# Side-chain swaps in an antibody Fv designed against a Vibrio ArsR/SmtB transcription factor

The site on this Vibrio ArsR/SmtB family transcription factor poses a mixed chemical problem. Hydrophobic helix surfaces, side chains of both charges and the exposed backbone of a glycine-containing loop lie close together, and a binder must compensate for the water it displaces from the polar groups.

Target sequence: LAAQAKALSHPARLRILHILHTLDTRGGCLNSDLVAELGLAQSTVSEHLRILKQAGFISAEPNPPKVCYRIQRDAFDQFNLGFSKLFD

Starting Fv: VH: EVQLVESGGGLVQPGGSLRLSCAASGFTLSSADIHWVRQAPGQGLEWVAYIITIINYKSYADSVKGRFTISADTSKNTAYLQMNSLRAEDTAVYYCARDRPYEYRRDGGPAMEYWGQGTLVTVSS VL: DIQMTQSPSSLSASVGDRVTITCRASQSDYHYVAWYQQKPGKAPKLLIYSDTTLASGVPSRFSGSRSGTDFTLTISSLQPEDFATYYCQQDDGYNMRLTFGQGTKVEIK

Predicted complex (target, then binder):
């Protein structure tokens, strides 16, 4: 829970998740070539993606020659549930 | 009643610029996704651009990328297509269209539910 | 980019006929198809989205189906108002780029 909260504590990572959620509802996914959409250097984008993946919030789906990133909704739902239980 | 009204079409020389407007009524643009679709005389439909307004995410057909810019002004409830470096093959009726609403979970792909009447752009020397 | 191959490019049919139009996607990714009807001088009208879901107000004689990368629009009993051009539309599954098929003109026999 705390490690997951730490992974969410950056404006760029929240932006990534908002984009991934929104694209997923429309049948799409974030392609690694979308650097311009984030306004960040590629190495910075890759670092943020790795942090979110390591925390379990996103997955990387092979789509050669590229990678497609998707939100892991079950992980997010479990985090939200666990976080809300702190206040029961 | 949902309505979309395009304007700003006309005759322009190759290399010129135009800005198309898509005035929305009956819904709030800030909660909607907008497409531009064009149709050359006697030809089929060609998707041009897409904006998901809540995240300001923009997507373009390869044929227009780098030349066209889609945008939305939620204070005016109007979407725009800025067209630069126009070519003869850009001659078409340009439609704006509103995408369908989506559910929280993965729902399905884009589908253009409401369409304007279109505005004619002619690129000719 | 994903490409949509729509067939046939035109067909002639009589009122009451069963009409089938096919679109084939160039890739087998998770892509959803929408179908549109367009009459001359008019904007397109959405018929089906998410492969099989009828849009609001669309008659039940229209149906959509999917088999692999083949997507089919069926009109079970053609009516006089169904003579039009039909387009399929799909997204690329990862960049939110859309592509229309080239269209199928349904004409009166």
């Amino acid at each position: 829970l705390a490690a997951q909260a730490k992974a969410l504590s950056h404006p760029a990572r929240l932006r990534i998740l908002h984009i991934l959620h929104t694209l997923d509802t429309r049948g799409g996914c974030l392609n690694s070539d979308l650097v311009a959409e984030l306004g960040l250097a590629q190495s910075t984008v890759s670092e943020h993606l790795r942090i979110l993946k390591q925390a379990g919030f996103i997955s990387a789906e092979p789509n050669p020659p590229k990678v497609c990133y998707r939100i892991q909704r079950d992980a997010f739902d479990q985090f939200n549930l666990g976080f809300s239980k702190l206040f029961d | 009643e949902v309505q979309l009204v395009e304007s700003g079409g006309g005759l322009v020389q190759p290399g010129g610029s135009l800005r198309l407007s898509c005035a929305a009524s009956g819904f709030t643009l800030s909660s909607a996704d907008i497409h531009w679709v064009r149709q050359a005389p006697g030809q089929g439909l060609e998707w041009v651009a897409y904006i998901i307004t809540i995240i300001n995410y923009k997507s373009y057909a390869d044929s227009v990328k780098g030349r066209f810019t889609i945008s939305a002004d939620t204070s005016k409830n109007t979407a725009y297509l800025q067209m630069n470096s126009l070519r003869a093959e850009d001659t078409a009726v340009y439609y704006c269209a509103r995408d369908r609403p989506y559910e929280y979970r993965r729902d399905g792909g884009p589908a253009m539910e409401y369409w304007g009447q279109g505005t004619l752009v002619t690129v000719s020397s | 980019d994903i490409q949509m191959t729509q067939s046939p490019s035109s067909l002639s049919a009589s009122v009451g006929d069963r009409v089938t139009i096919t679109c084939r996607a160039s890739q087998s990714d998770y892509h959803y198809v929408a179908w549109y009807q367009q009459k001359p001088g008019k904007a397109p009208k959405l018929l089906i989205y998410s492969d099989t879901t009828l849009a609001s107000g669309v008659p039940s004689r229209f149906s959509g189906s999917r088999s692999g990368t083949d997507f089919t629009l069926t009109i079970s009993s053609l009516q006089p108002e169904d003579f039009a051009t039909y387009y399929c539309q799909q997204d690329d599954g990862y960049n939110m780029r859309l592509t229309f098929g080239q269209g199928t003109k349904v004409e009166i026999k």

All structures and binding outcomes here are computed, and none has experimental support. Binder residues carry H: for the heavy chain or L: for the light chain, and target residues have no prefix. Numbering runs sequentially along each chain and follows no antibody scheme. Each variant is made from, and compared with, the parent sequence, meaning the best design so far.

## H:I54V and H:G109F

H:I54 in CDR-H2 grazes H18 and T22, and H:G109 in CDR-H3 grazes R26. The swaps leave predicted binding about level, and the parent sequence stays. Both new side chains remain marginal to the interface, which probably explains why their changes in size matter little.

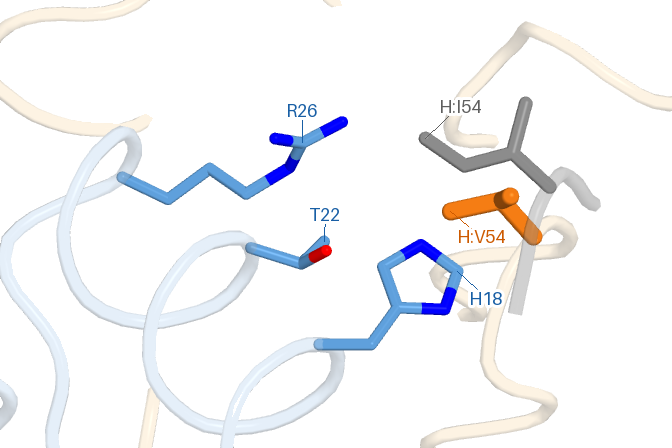
H:I54V beside H18, T22 and R26, with the old side chain gray, the new one orange and target residues blue. Only one of the repeated predictions is pictured each time, with dashes for its possible hydrogen bonds; a bond that most other predictions lack is treated as absent in the text.

## H:R105K and L:M96Y

H:R105 in CDR-H3 forms a salt bridge with D77, while L:M96 in CDR-L3 rests against L23 and R26. Judged against the parent sequence, the modelled hold is neither firmer nor looser, and the variant is set aside. Lysine loses the bridge, while tyrosine hydrogen-bonds to the backbone of L23, G28 and C29. Gain and loss may cancel.

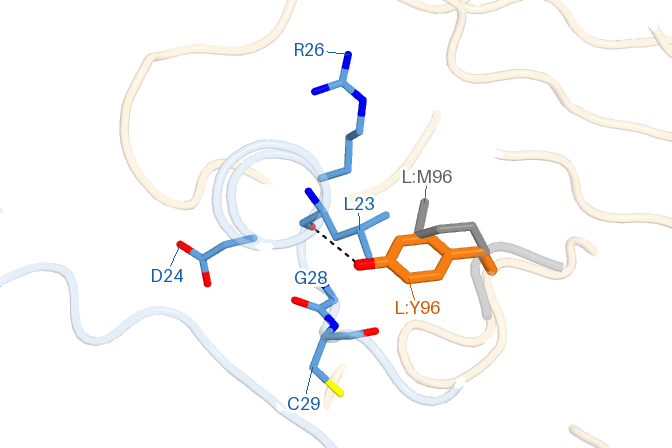
L:M96Y with L23, D24, R26, G28 and C29.

## H:Y57L and L:Y94S

H:Y57 in CDR-H2 contacts L23, and L:Y94 in CDR-L3 lies against C29 and N31. By the model's reckoning, this variant is a stronger binder, and it becomes the parent sequence. The Fv shifts on the target: leucine meets I19, serine meets L34, and L:D92 hydrogen-bonds to N31. Removing the bulky rings may allow better seating, though neither swap is tested alone.

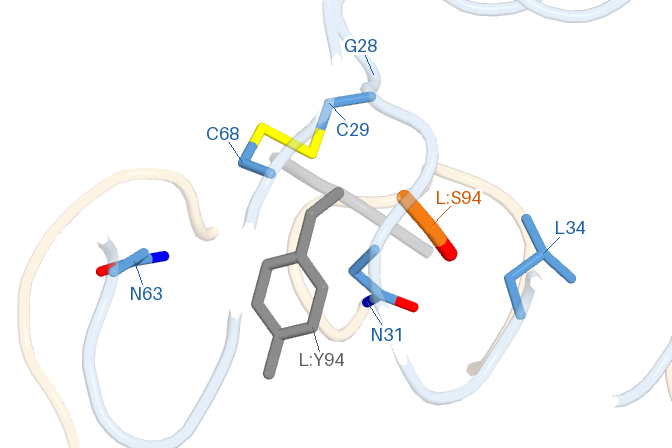
L:Y94S with nearby target residues, including C29, N31 and L34.

## H:I54R and L:D29I

Neither H:I54 nor L:D29, in CDR-L1, contacts the target consistently in the shifted pose. Predicted binding moves downward, and the pair is not kept. Arginine reaches T22, but H:I52 leaves R26 and L:D92 loses its bond to N31. The rearrangement may cost more than its new contacts return.

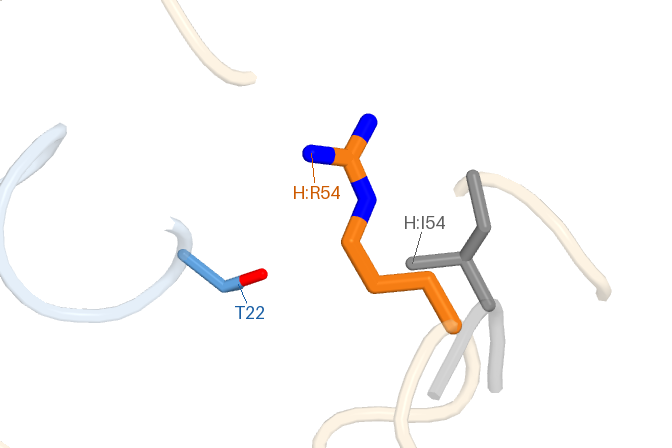
H:I54R beside T22.

## H:Y104H, H:R105K and L:D91A

H:Y104 and H:R105 in CDR-H3 and L:D91 in CDR-L3 all lack stable target contacts at this stage. Against the parent sequence, the modelled hold is firmer, and all three swaps carry forward. H:H104 makes a backbone hydrogen bond with R73, H:K105 lies against that arginine, and H:L57 gains L34 and L38. Better anchoring and hydrophobic burial plausibly help, but the swaps' contributions cannot be separated.

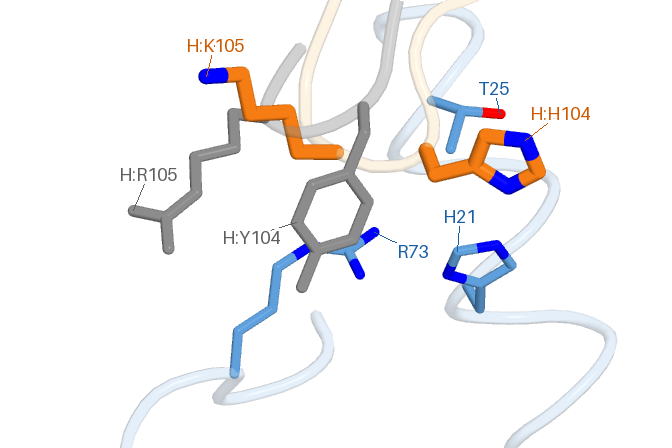
H:R105K and H:Y104H near H21, T25 and R73, with the old binder laid onto the new pose.

## H:R106M and L:G93S

H:R106 in CDR-H3 forms a salt bridge with D24 and lies against the like-charged R70. L:G93 in CDR-L3 bonds to C29, backbone to backbone. The model rates this variant a weaker binder, and it is dropped. Serine preserves the C29 bond, but methionine cannot replace the salt bridge, and H:G108 loses its backbone bond to G27. Either swap could contribute.

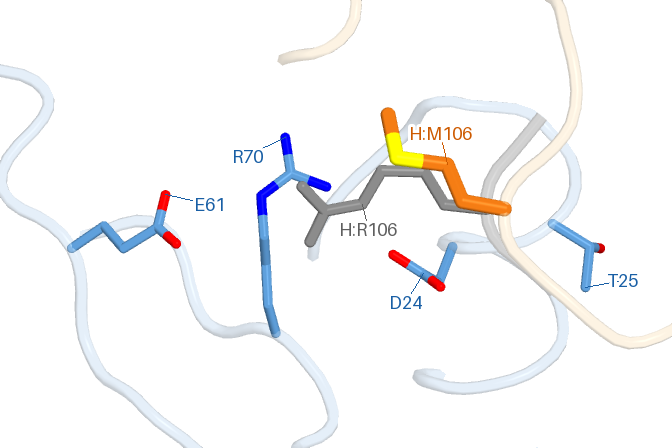
H:R106M with D24, T25, E61 and R70.

## H:Y102Q and L:G93S

H:Y102 in CDR-H3 covers T25 and R26, and L:G93 pairs with the C29 backbone. Predicted binding falls steeply, so the parent sequence stands. Glutamine retains only R26, and the backbone bonds to C29 and G27 both disappear. The Fv appears to lose its fit to helix and loop at once.

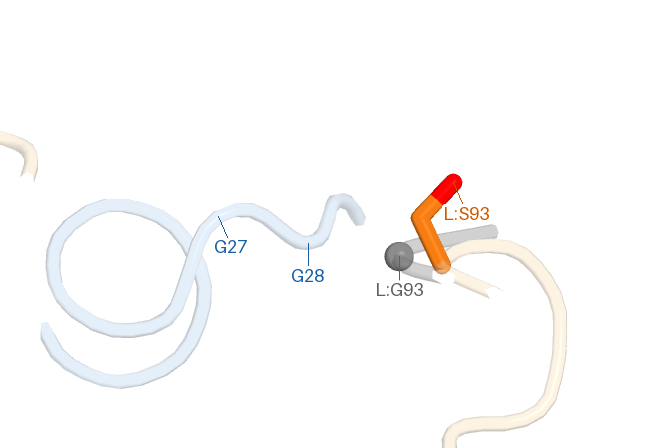
L:G93S beside G27 and G28.

## H:D33Y and H:P110A

H:D33 in CDR-H1 forms a salt bridge with R26, which H:P110 in CDR-H3 only brushes. The modelled hold is far looser than that of the parent sequence, and both swaps are discarded. Tyrosine hydrogen-bonds to T25 and contacts R26, but R26 now pairs with H:D99 and leaves H:I52 and H:Y102. The substitute bridge apparently does not make up for the disrupted pocket.

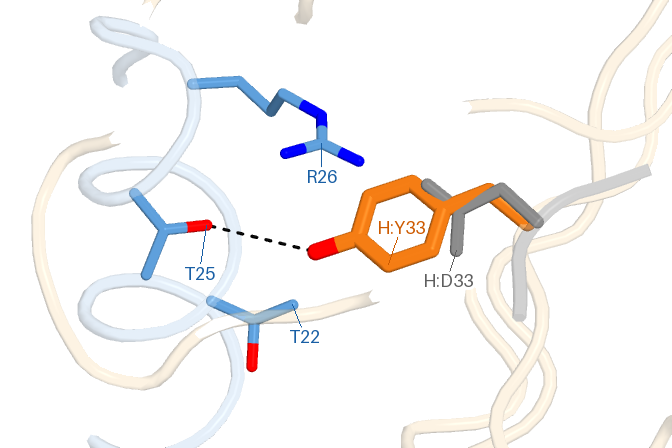
H:D33Y with T22, T25 and R26.

## H:D33N, H:I54L and H:Y102F

H:D33 pairs with R26, H:I54 now rests on T22, and H:Y102 covers T25 and R26. By the model's reckoning, this variant is a much weaker binder, and it is not retained. Phenylalanine preserves the ring contacts, but leucine leaves T22 and asparagine scarcely reaches R26, which again turns to H:D99. Loss of charge at position H:33 is a likely cause, shared with the preceding variant but never isolated.

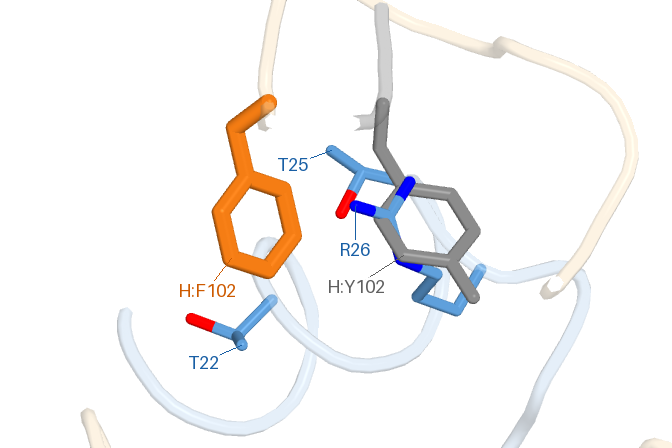
H:Y102F with T22, T25 and R26.

## H:I55E and H:Y102N

H:I55 in CDR-H2 sits against H18, I19 and T22, and H:Y102 against T25 and R26. Predicted binding moves sharply downward, leaving the parent sequence in place. No reliable bound arrangement emerges, so new contacts cannot be assigned. Placing a charge on a largely nonpolar patch while removing an aromatic ring is plausibly costly.

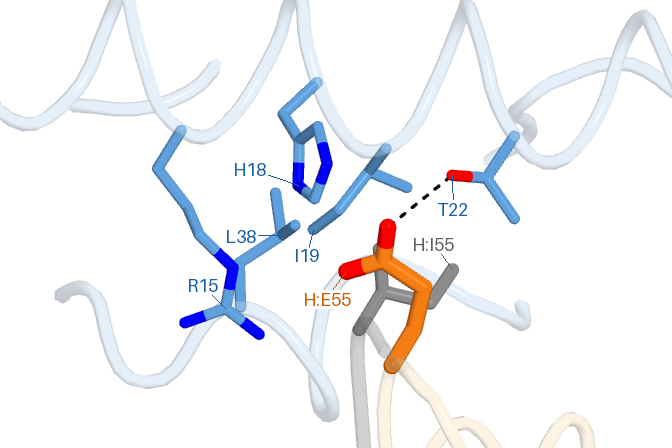
H:I55E with R15, H18, I19, T22 and L38.

## L:A91G

L:A91 in CDR-L3 has no persistent contact with the target. The variant's modelled hold is about as firm as before, and alanine stays. Glycine makes no lasting contact either, suggesting that the methyl group matters little to the interface.

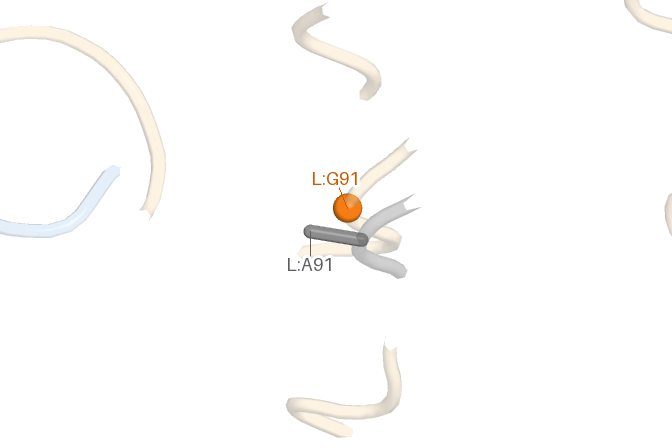
L:A91G, with no target residue close enough to draw.

## H:I54Y, H:R106Y and H:D107H

H:I54 touches T22, H:R106 pairs with D24, and its CDR-H3 neighbor H:D107 bonds to T25, backbone to backbone. The model makes this variant a far weaker binder, and it is dropped. H:Y54 gains a hydrogen bond to H18, but the D24 bridge and the backbone bonds with T25 and R73 are lost. Loosening CDR-H3 probably outweighs the gain.

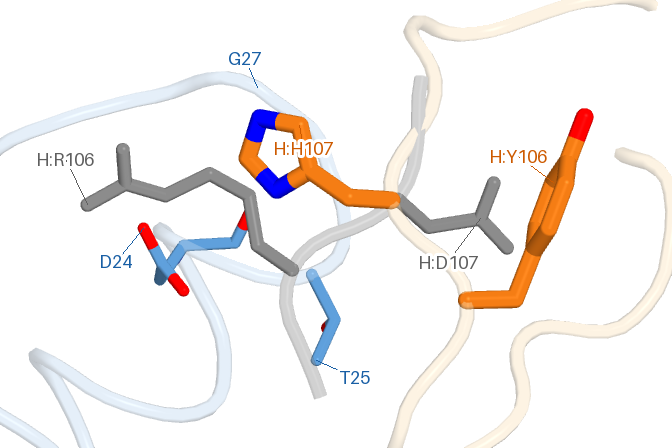
H:R106Y and H:D107H near D24, T25 and G27, with the old binder laid onto the new pose.

## H:I52W and H:Y102D

H:I52 in CDR-H2 and H:Y102 both flank R26, and the tyrosine also touches T25. Predicted binding drops by a wide margin, and neither swap is kept. The model cannot place this Fv with confidence. Tryptophan may crowd R26, and aspartate, although opposite to it in charge, lacks the ring's broad surface.

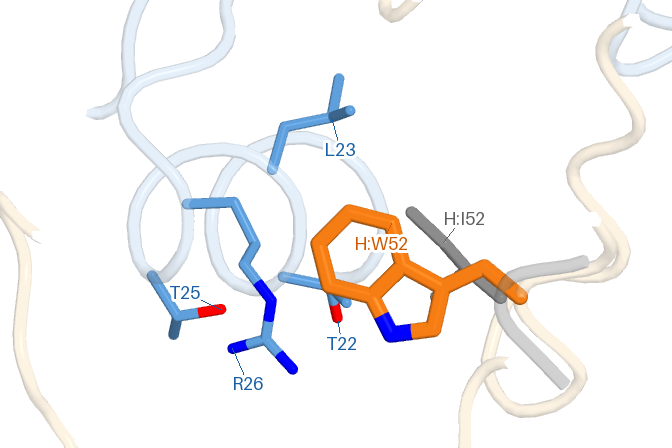
H:I52W with T22, L23, T25 and R26.

## H:G109Y and L:G93L

H:G109 lies at the edge of R26, and L:G93 bonds to the C29 backbone. Judged against the parent sequence, the computed hold is much looser, and both glycines stay. The new side chains each meet G27, while the backbone bonds to C29 and G27 are lost. Bulk may hold the target loop away. Since position H:109 tolerates phenylalanine in an earlier background, L:G93L is the likelier cause.

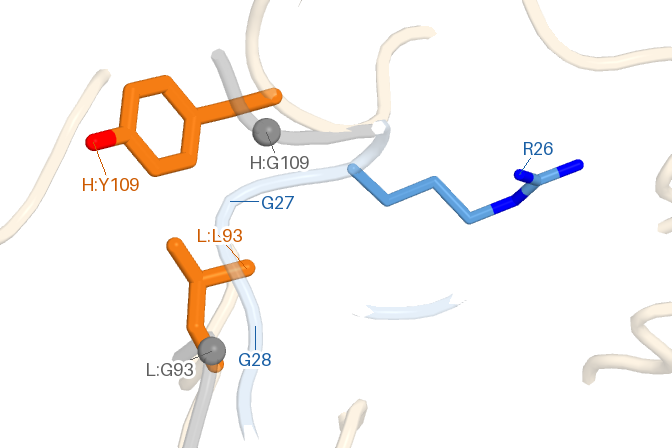
L:G93L and H:G109Y with R26, G27 and G28.

## H:Y102Q

This swap alone replaces the ring that covers T25 and R26. By the model's reckoning, the variant is a weaker binder, and tyrosine stays. Glutamine keeps R26 but loses T25, and H:G108 no longer bonds to G27, suggesting that the ring helps seat CDR-H3. The decline is larger when L:G93S accompanies this swap, which implies that the serine carries its own cost in that pairing.

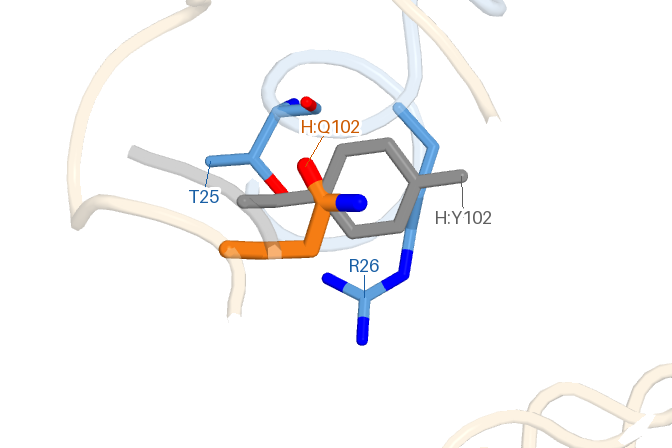
H:Y102Q beside T25 and R26.

## L:D29I

L:D29 in CDR-L1 now just brushes N63. Predicted binding moves upward, and the swap joins the parent sequence. Isoleucine has no stable target contact, but H:R106 gains hydrogen bonds to the backbone of G27 and G28, while L:Y30 loses one to E61. The benefit therefore seems indirect. It also points to H:I54R as the liability in the earlier pairing, although the backgrounds differ.

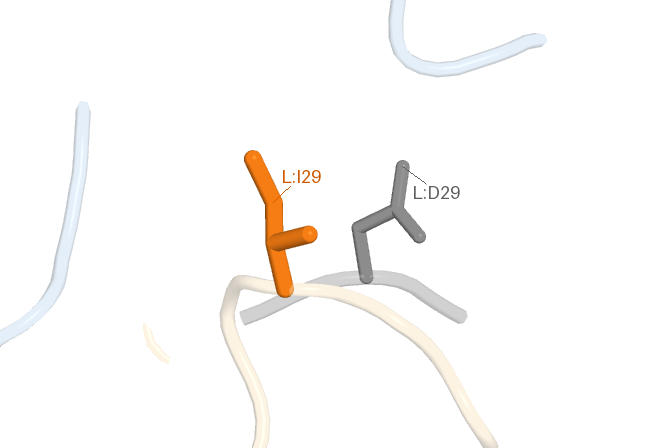
L:D29I, with the old binder laid onto the new pose and no target residue close enough to draw.

## L:H31Y

L:H31 in CDR-L1 does not consistently touch the target. The modelled hold is looser than that of the parent sequence, so histidine remains. Tyrosine also finds no stable partner. L:Y30 regains its bond to E61 and H:D107 loses a backbone bond to G27, but these indirect changes do not clearly explain the result.

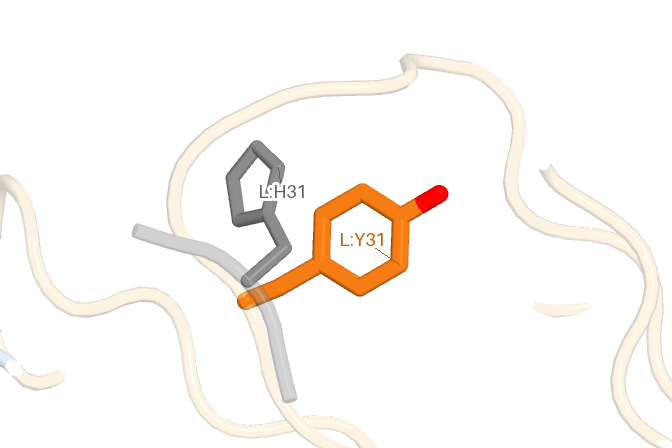
L:H31Y, with no target residue near enough to show.

## H:Y50L and H:P110L

H:Y50 in CDR-H2 and H:P110 in CDR-H3 each make only glancing contact with R26. The model rates this variant a stronger binder, and both swaps are kept. H:L110 settles against R26 and H:I55 gains L23, while H:L50 has no lasting target contact. Closer enclosure of R26 is a plausible reason, though neither swap can be credited alone.

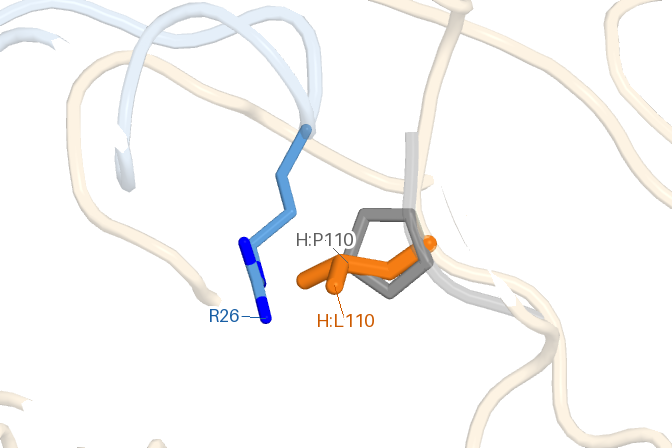
H:P110L beside R26.

## The resulting design and what the predictions favor

The last variant is the best overall, with a confidently modelled interface and far better predicted binding than the starting Fv. It carries H:Y50L, H:Y57L, H:Y104H, H:R105K, H:P110L, L:D29I, L:D91A and L:Y94S.

Final Fv: VH: EVQLVESGGGLVQPGGSLRLSCAASGFTLSSADIHWVRQAPGQGLEWVALIITIINLKSYADSVKGRFTISADTSKNTAYLQMNSLRAEDTAVYYCARDRPYEHKRDGGLAMEYWGQGTLVTVSS VL: DIQMTQSPSSLSASVGDRVTITCRASQSIYHYVAWYQQKPGKAPKLLIYSDTTLASGVPSRFSGSRSGTDFTLTISSLQPEDFATYYCQQADGSNMRLTFGQGTKVEIK

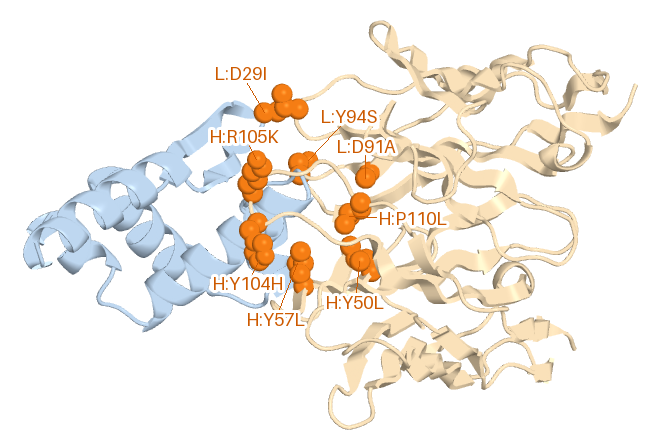
The whole final complex, with the target pale blue, the binder pale orange and side chains that differ from the start as orange spheres.

The predictions favor a pocket for R26 that combines an acid, H:D33, with aliphatic walls from H:I52 and H:L110 and an aromatic ring at H:Y102. Beside it, aliphatic side chains suit the helices: H:I54, H:I55 and L:M96 together cover I19, T22 and L23, while H:L57 meets L34, E37 and L38. Basic residues match the target's acids, with H:R106 pairing with D24 and the framework residue H:K65 with E37.

The predictions also favor a close backbone fit. H:D107, H:G108 and L:G93 bond to the backbone of T25, G27 and C29, respectively, and H:R106 adds bonds to G27 and G28. H:H104 and L:S94 make backbone hydrogen bonds with R73 and N31. Away from direct contact, isoleucine is preferred to aspartate at L:29, and histidine to tyrosine at L:31.

The changes to avoid are removing the ring at H:102, neutralizing H:33 or H:106, charging H:55, enlarging H:52, placing arginine at H:54 and adding a side chain at L:93. Of these, only the first is tested as a single swap, and the rest are inferred from combinations.